Editing a helical minibinder against a phosphohistidine phosphatase

The binder covers a surface of the Acetobacterium phosphohistidine phosphatase where helices bearing aromatic and aliphatic side chains meet loops rich in charged ones. It is 65 residues long and lays two helices and a tail across this site.

Target sequence: MELLLVRHGTAEEKSTKKPDRERRLTPAGILQLEQDMPYLADYLKGKKKVNLWSSGMDRAIETALIIKELGEIPDIEYFDFIETGDFYELEQSIKKMDTDSTIIIVGHEPHLSQWSYLLSRKYLDLKKGSVVVFEIYQTEKLAGEILWSAKPGKYKDILIDSKK

Starting binder: NDEERIREFKRLFIEALEEVERIFSSLSSGSSSGESSRELLYRLMLREFNKQFNELLREYEDVFD

This is the structural model for those sequences.
Amino acid sequence: MELLLVRHGTAEEKSTKKPDRERRLTPAGILQLEQDMPYLADYLKGKKKVNLWSSGMDRAIETALIIKELGEIPDIEYFDFIETGDFYELEQSIKKMDTDSTIIIVGHEPHLSQWSYLLSRKYLDLKKGSVVVFEIYQTEKLAGEILWSAKPGKYKDILIDSKK
Amino acid sequence: NDEERIREFKRLFIEALEEVERIFSSLSSGSSSGESSRELLYRLMLREFNKQFNELLREYEDVFD
């Protein structure tokens, strides 16, 4: 089982004129994702039972839609625990999945970094548009090892090290 | 600055989690109730930790997203 944690792309600044949930990706944020996510999509081509899960906040939905289109993923599933950072609900949701599944989560800081620590005892700070990938070796007590991570502009480097 | 506040939040999270795990270890060493019961206890402690730590997050909300 592989678990991919993606922080949503660069979004509009917080403002009193718009609800936080409705903050959208900036044009620069969209452009960076469109440059990076084709490499993630190429990585996903060799994976089985690809599932895309997202926060219901607009900036996460927009990030997930780019991944969905480029990765040719059928659907996006939405979970409240991605917004709240509830690791127990993450564990319960992962338990329901086949052991050969690939799960992509589009979410938010600080929750994704906290989950990285809970999974692997490594606190990996995620920039907007970054990904960290885990191999999950245990689902009863959810645990995994970091396979790789990528920052904006560095997704191209994962294909150099991919299995030939 | 925001970087210092993010580092402080990370430190507080790790310290609080280590305290939860220390408490769990002291409780589980006194019982042989089996692995399933110990696993459930650990998960319940983490769930309560996550709930209470999210209340602390309000003080740092402005530096995230």
């Amino acid at each position: 089982m592989e678990l991919l944690l993606v922080r949503h792309g660069t979004a509009e600044e917080k403002s009193t004129k718009k609800p936080d949930r409705e903050r959208r990706l900036t044009p620069a944020g969209i452009l960076q994702l469109e440059q990076d996510m084709p490499y993630l999509a190429d990585y996903l081509k060799g994976k089985k039972k690809v599932n895309l899960w997202s926060s219901g906040m607009d900036r996460a939905i927009e990030t997930a839609l780019i991944i969905k289109e480029l990765g040719e993923i059928p659907d996006i599933e939405y979970f409240d625990f991605i917004e709240t950072g509830d690791f127990y609900e993450l564990e319960q949701s992962i338990k329901k999945m086949d052991t050969d599944s690939t799960i992509i989560i589009v979410g938010h800081e600080p929750h994704l970094s906290q989950w990285s620590y809970l999974l692997s005892r490594k606190y990996l700070d995620l920039k907007k548009g970054s990904v960290v990938v885990f191999e999950i070796y245990q689902t009863e007590k959810l645990a995994g090892e970091i396979l790789w991570s990528a920052k904006p502009g560095k997704y191209k480097d994962i294909l150099i090290d991919s299995k030939k | 600055n925001d970087e210092e506040r993010i580092r402080e939040f990370k430190r507080l999270f790790i310290e609080a989690l280590e305290e939860v795990e220390r408490i769990f270890s002291s409780l589980s060493s006194g019982s042989s109730s089996g692995e399933s019961s110990r696993e459930l206890l650990y998960r319940l402690m983490l769930r309560e930790f996550n709930k209470q730590f999210n209340e602390l997050l309000r003080e740092y909300e402005d530096v995230f997203d």

All structures and outcomes here come from computational prediction, and none is measured. Each mutant is built on the best design so far, the incumbent, and compared with it. Edits always refer to the binder, and target residues are identified as such.

Q: What does I14E+N50Y do?

A: The modelled interaction gets much weaker, and no reliable pose emerges. I14, in the first helix, rests against target Y117 and Y123, while N50, in the second, grazes target G85, D86 and F87. Either a charge against the rings or bulk beside that stretch could be responsible.

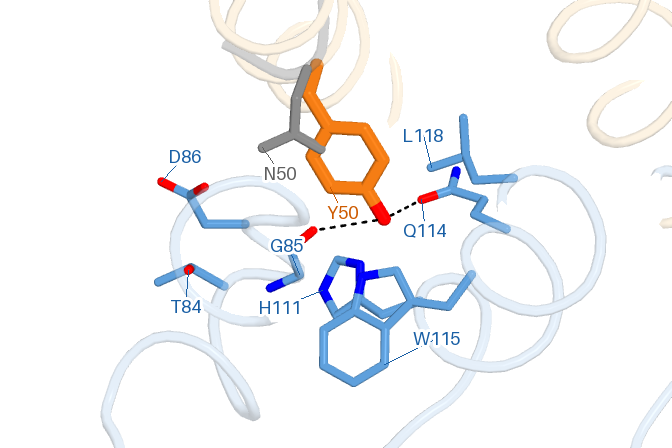
N50Y near target T84, G85 and D86, with the old side chain gray, the new one orange and target residues blue. Only one of the repeated predictions is pictured each time, with dashes for its possible hydrogen bonds; the text counts only contacts that most of the models share.

Q: How does F13I+I14T fare?

A: The modelled interface deteriorates sharply, leaving the binder's placement uncertain. F13 lies against target Q114, Y117, L118 and Y123, with I14 alongside. Shrinking both side chains probably leaves this largely hydrophobic patch poorly covered.

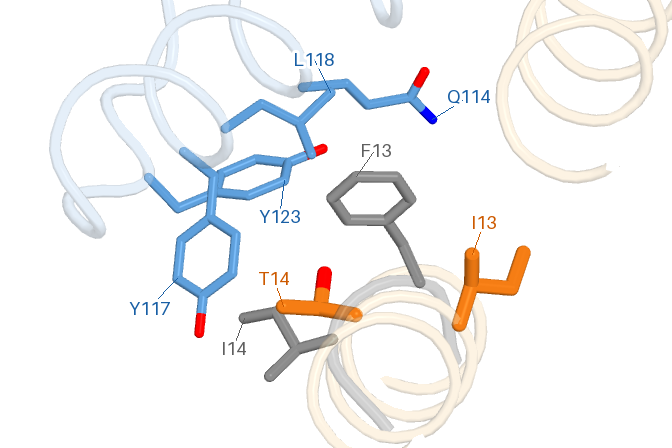
F13I+I14T overlaid on the earlier pose, with target Q114, Y117, L118 and Y123.

Q: What about Y42F+F64N?

A: The modelled interaction is far weaker, with no dependable pose. Y42, in the second helix, leans on target K141, and F64, in the tail, covers target E109 and P110. Aromatic rings stack well on proline, so F64N looks the more disruptive edit, though it is not tested alone.

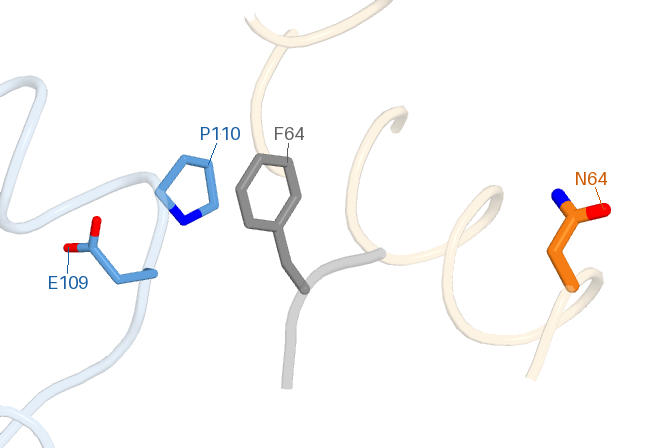
F64N overlaid on the earlier pose, beside target E109 and P110.

Q: What happens with F13I+L17M+R43A?

A: The modelled interface deteriorates, and the pose is unresolved. The edits remove the ring at 13, replace the leucine lying on target Y117 and L118, and truncate a second-helix arginine that touches target Y88 and hydrogen-bonds to the target E140 backbone. Their effects cannot be separated.

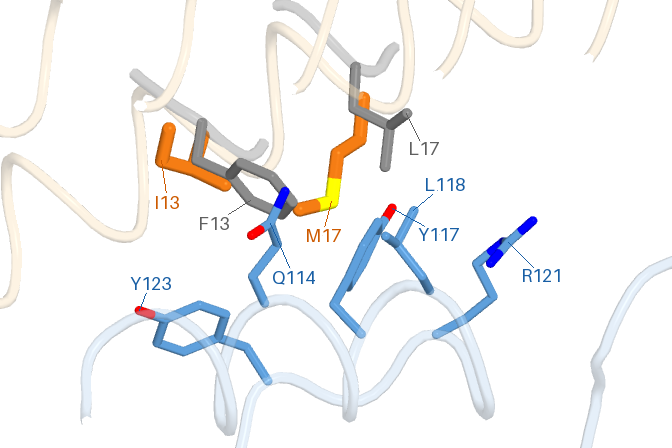
F13I and L17M near target Q114, Y117, L118 and Y123.

Q: How does F13W+L17V compare?

A: The modelled interaction gets stronger, and both edits enter the incumbent. W13 meets the same target residues as F13 with a broader ring, while V17, one helical turn along, only brushes target Y117 and L118. The smaller neighbor may make room for the larger ring. Binder E18 also gains a hydrogen bond to target Y117, and binder E39 a salt bridge to target K141.

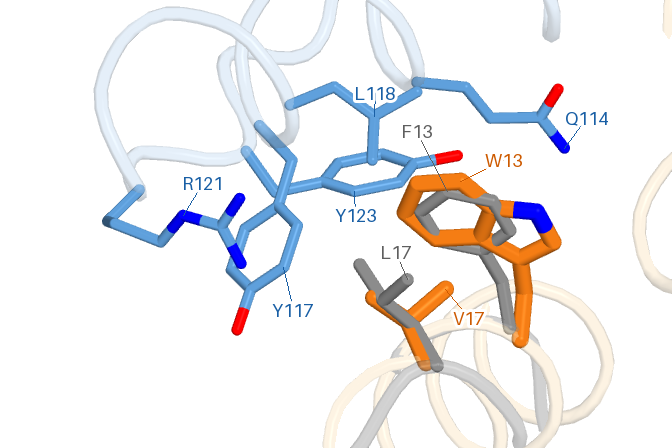
F13W+L17V with target Q114, Y117, L118, R121 and Y123.

Q: What comes of W13F+R43E?

A: A weaker modelled interaction results. F13 keeps the tryptophan's partners, but E43 gives up the arginine's salt bridge to target E91 and hardly reaches target Y88. Binder E39 and R47 also lose salt bridges, to target K141 and D86 respectively. Neither edit can be singled out.

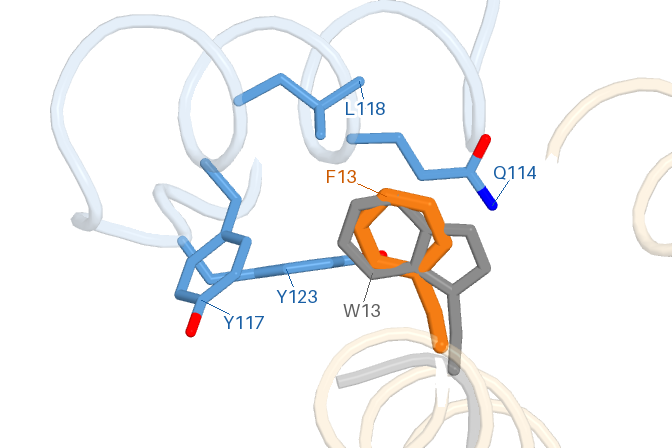
W13F with target Q114, Y117, L118 and Y123.

Q: And V17F+R47Y?

A: The modelled interface deteriorates. F17 settles against target Y117, L118 and R121, but Y47, in the second helix, makes no lasting contact where arginine touched target Y88 and paired with target D86 and E89. Binder N54 also loses its hydrogen bond to the target T84 backbone. The added packing apparently fails to offset these losses.

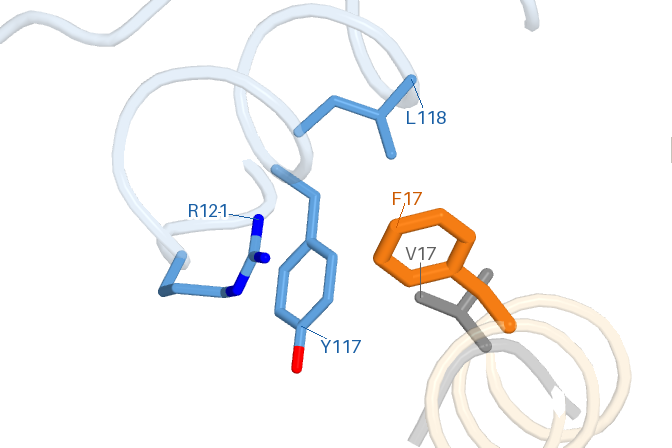
V17F beside target Y117, L118 and R121.

Q: What is the effect of E18S+R47K+D65H?

A: The modelled interaction weakens greatly, and no trustworthy pose remains. Serine may be too short for E18's bond to target Y117, and histidine cannot replace the acidic side chain of D65, the last residue, in pairing with target R23. K47 keeps its charge, making it chemically the mildest edit.

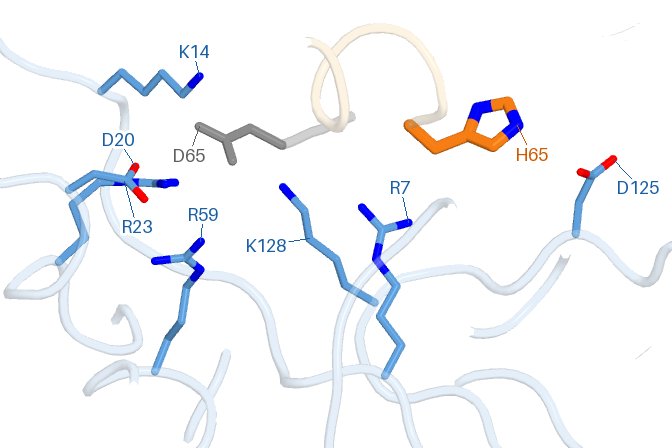
D65H overlaid on the earlier pose, with target D20, R23, R59 and K128.

Q: How does E21K+F64E turn out?

A: The modelled interface deteriorates badly, without a convincing pose. E21, in the first helix, forms a salt bridge with target R121, which lysine would repel. E64 swaps the ring on target P110 for an acid near target E109. Both are plausible mismatches.

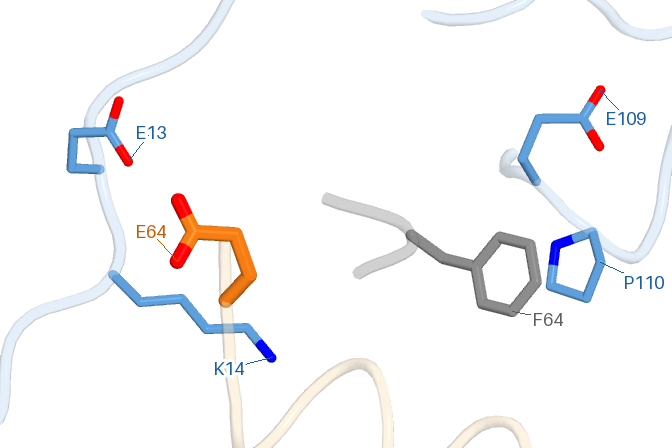
F64E overlaid on the earlier pose, near target K14, E109 and P110.

Q: What does R43E+F49I do?

A: The modelled interface improves greatly, and both edits carry forward. The edited residues' contacts do not explain this: E43 touches target Y88 but sits near the like charge of target E91, and neither residue at 49 steadily contacts the target. Elsewhere, binder N50 gains a hydrogen bond to the target T84 backbone, and binder N54 one to target H111. Since R43E also appeared in a losing mutant, F49I may help reseat the second helix, but that is an inference.

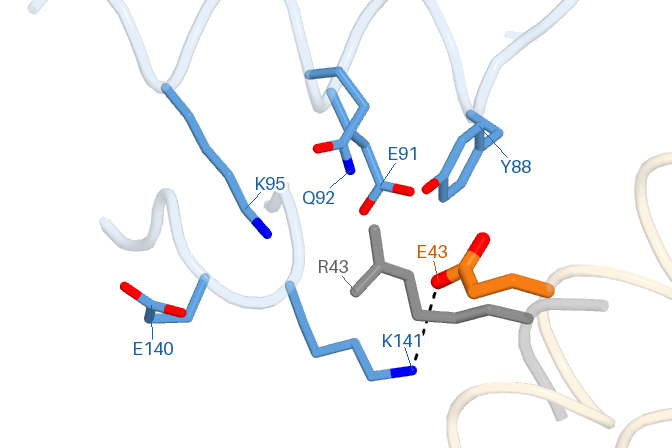
R43E with target Y88, E91, K95 and E140.

Q: What about F9L+D65W?

A: The modelled interaction becomes much weaker. In the first helix, L9 loses the phenylalanine's contact with target P110. W65 lies against target H108, P110 and H111 but forfeits salt bridges to target R23 and R59. Binder N50 and N54 lose their hydrogen bonds to the target backbone, suggesting a disturbance well beyond the tail.

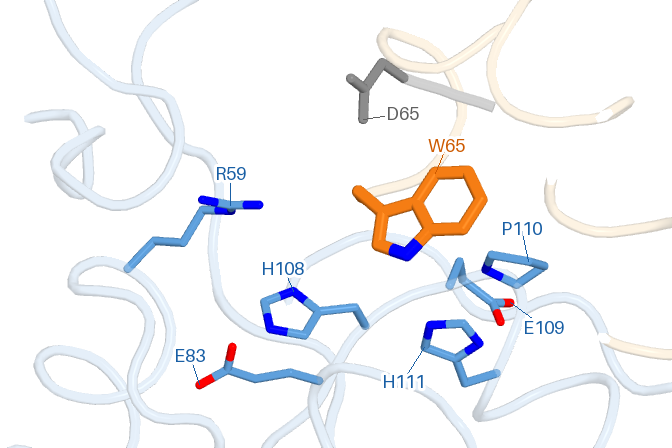
D65W near target H108, P110 and H111, with the old binder overlaid on the new pose.

Q: How does R47N+D65W fare?

A: The modelled interface deteriorates severely. N47 hydrogen-bonds to target D86 but gives up the arginine's salt bridges and its contact with target Y88. W65 again reaches target P110, while binder F9 loses that contact and N50 loses its backbone partners. Tryptophan here may displace more useful interactions than it supplies.

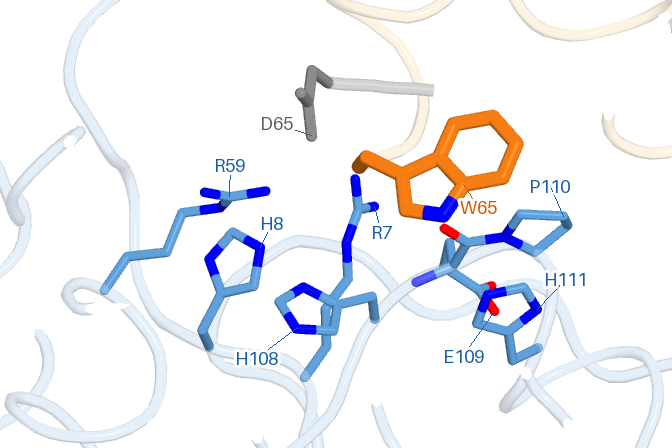
D65W with target R59, H108, P110 and H111.

Q: What happens with F9L+F64Y?

A: The modelled interaction gets far weaker, and the binder shifts. Neither L9 nor Y64 touches target P110, although Y64 stays on target E109. Binder N50 and N54 again let go of the target backbone. The phenylalanines around that proline may help hold the pose.

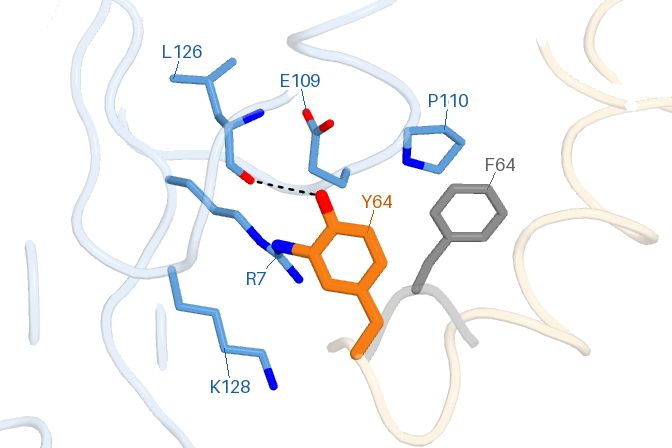
F64Y beside target R7, E109 and P110.

Q: And F9I+K10Q?

A: A large deterioration of the modelled interface follows. Q10 keeps the lysine's packing on target Y123 and adds a hydrogen bond to it, but I9 falls away from target P110, and binder N50 loses its backbone bonds. Like leucine, isoleucine seems unable to stand in for the ring.

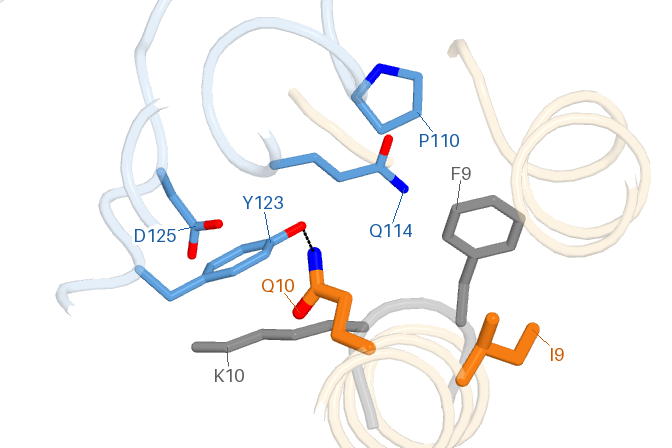
F9I+K10Q with target P110, Q114, Y123 and D125.

Q: What comes of W13F+E39A+N54D?

A: The modelled interaction is essentially unchanged, and the incumbent stays. F13 loses target L118, which binder V17 picks up. Position 39 has no steady contact before or after, and D54 drops the asparagine's hydrogen bonds to target T84 and H111. In this setting, neither the tryptophan nor those bonds appear indispensable.

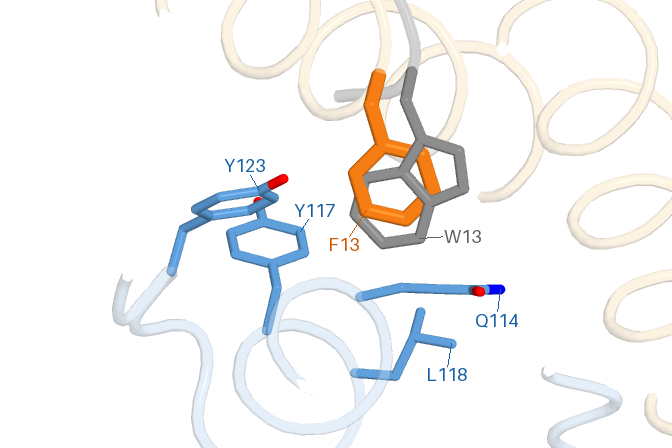
W13F near target Q114, Y117, L118 and Y123.

Q: How does V17K+N54L compare?

A: The modelled interface deteriorates markedly as the pose moves. K17 lies on target Y117, L54 makes no stable contact, and binder W13 slips off target L118. Because N54D was tolerated, lost hydrogen bonds at 54 are an unlikely full explanation. A charge beside the hydrophobic patch, or leucine in a polar spot, may matter more.

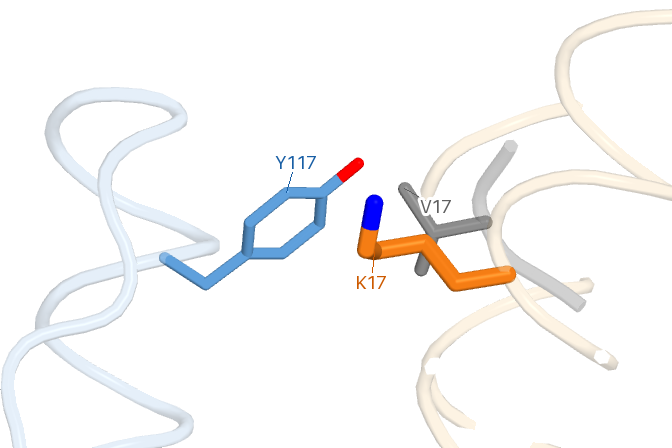
V17K beside target Y117, with the old binder overlaid on the new pose.

Q: What is the effect of E18Q+R47I?

A: The modelled interface holds about level, so neither edit is kept. Q18 preserves the hydrogen bond to target Y117, and I47 stays on target Y88 without the salt bridges to target D86 and E89. Charge seems optional at both positions.

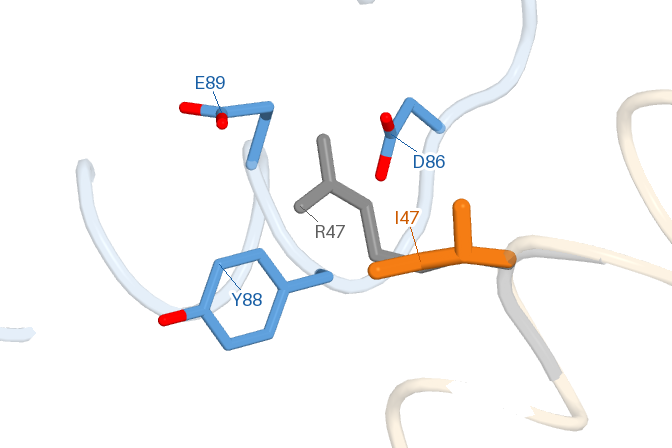
R47I with target D86, Y88 and E89.

Q: How does E39M+E43Y+N50D turn out?

A: The modelled interaction gets weaker. M39 gains contact with target K141, and Y43 hydrogen-bonds to target E91, but D50 loses the asparagine's bonds to the backbone of target T84 and G85. Aspartate cannot donate hydrogen bonds to backbone carbonyls, which may outweigh the gains.

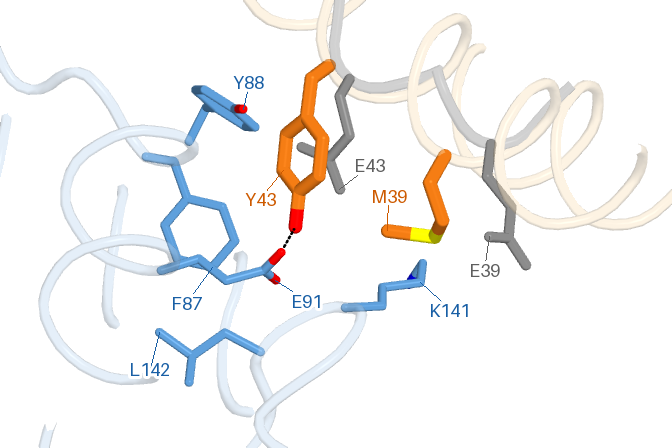
E39M and E43Y near target Y88, E91 and K141.

Q: What does I23V+R47H+F53G do?

A: The modelled interface improves, and all three edits are kept. H47 retains target Y88 without the arginine's salt bridges. Position 23, in the first helix, stays clear of the target, while G53, in the second, just reaches target Q114. Binder F9 gains target Q114, I14 regains target Y117, and Y42 hydrogen-bonds to target E91. Removing the ring at 53 may let the helices settle closer, though no edit is isolated.

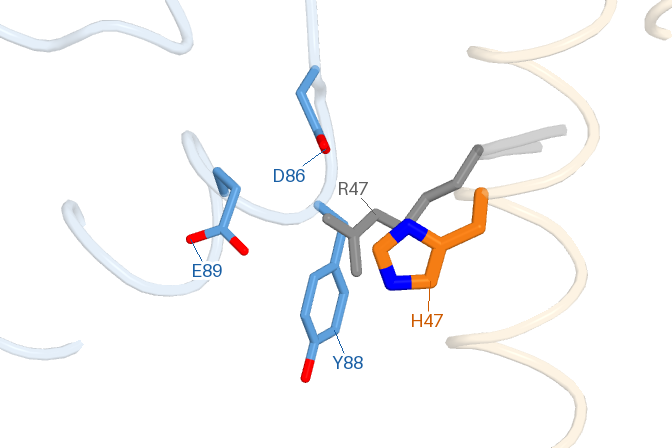
R47H with target D86, Y88 and E89.

This mutant is the best overall. It carries F13W+L17V+I23V+R43E+R47H+F49I+F53G, and its confidently modelled interface is far better than the starting one.

Final binder: NDEERIREFKRLWIEAVEEVERVFSSLSSGSSSGESSRELLYELMLHEINKQGNELLREYEDVFD

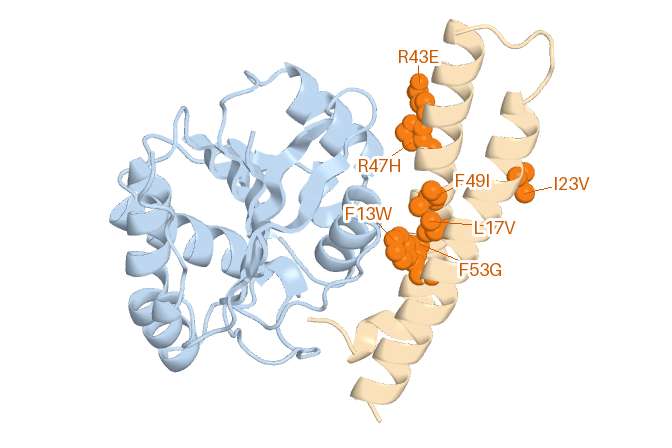
The final complex, with the target pale blue, the binder pale orange and side chains that differ from the start as orange spheres.

What this target wants is inferred from combined edits, so each preference is tentative. The predictions favor an aromatic at binder position 13 and isoleucine at 14 over the target's Y117, L118 and Y123 patch, with a modest hydrophobic residue at 17. They favor phenylalanine at binder 9 and 64 around target P110, and asparagine at 50 for the target T84 and G85 backbone. Acids at binder 21 and 65 suit the target's basic residues, while 47 can touch target Y88 without being charged. Smaller side chains at binder 49 and 53 accompany gains.

The predictions disfavor polar replacements at binder 14 or 64, aliphatic ones at 9 or 13, lysine at 17 or 21, tryptophan at 65, and new contacts made at the expense of N50's hydrogen bonds.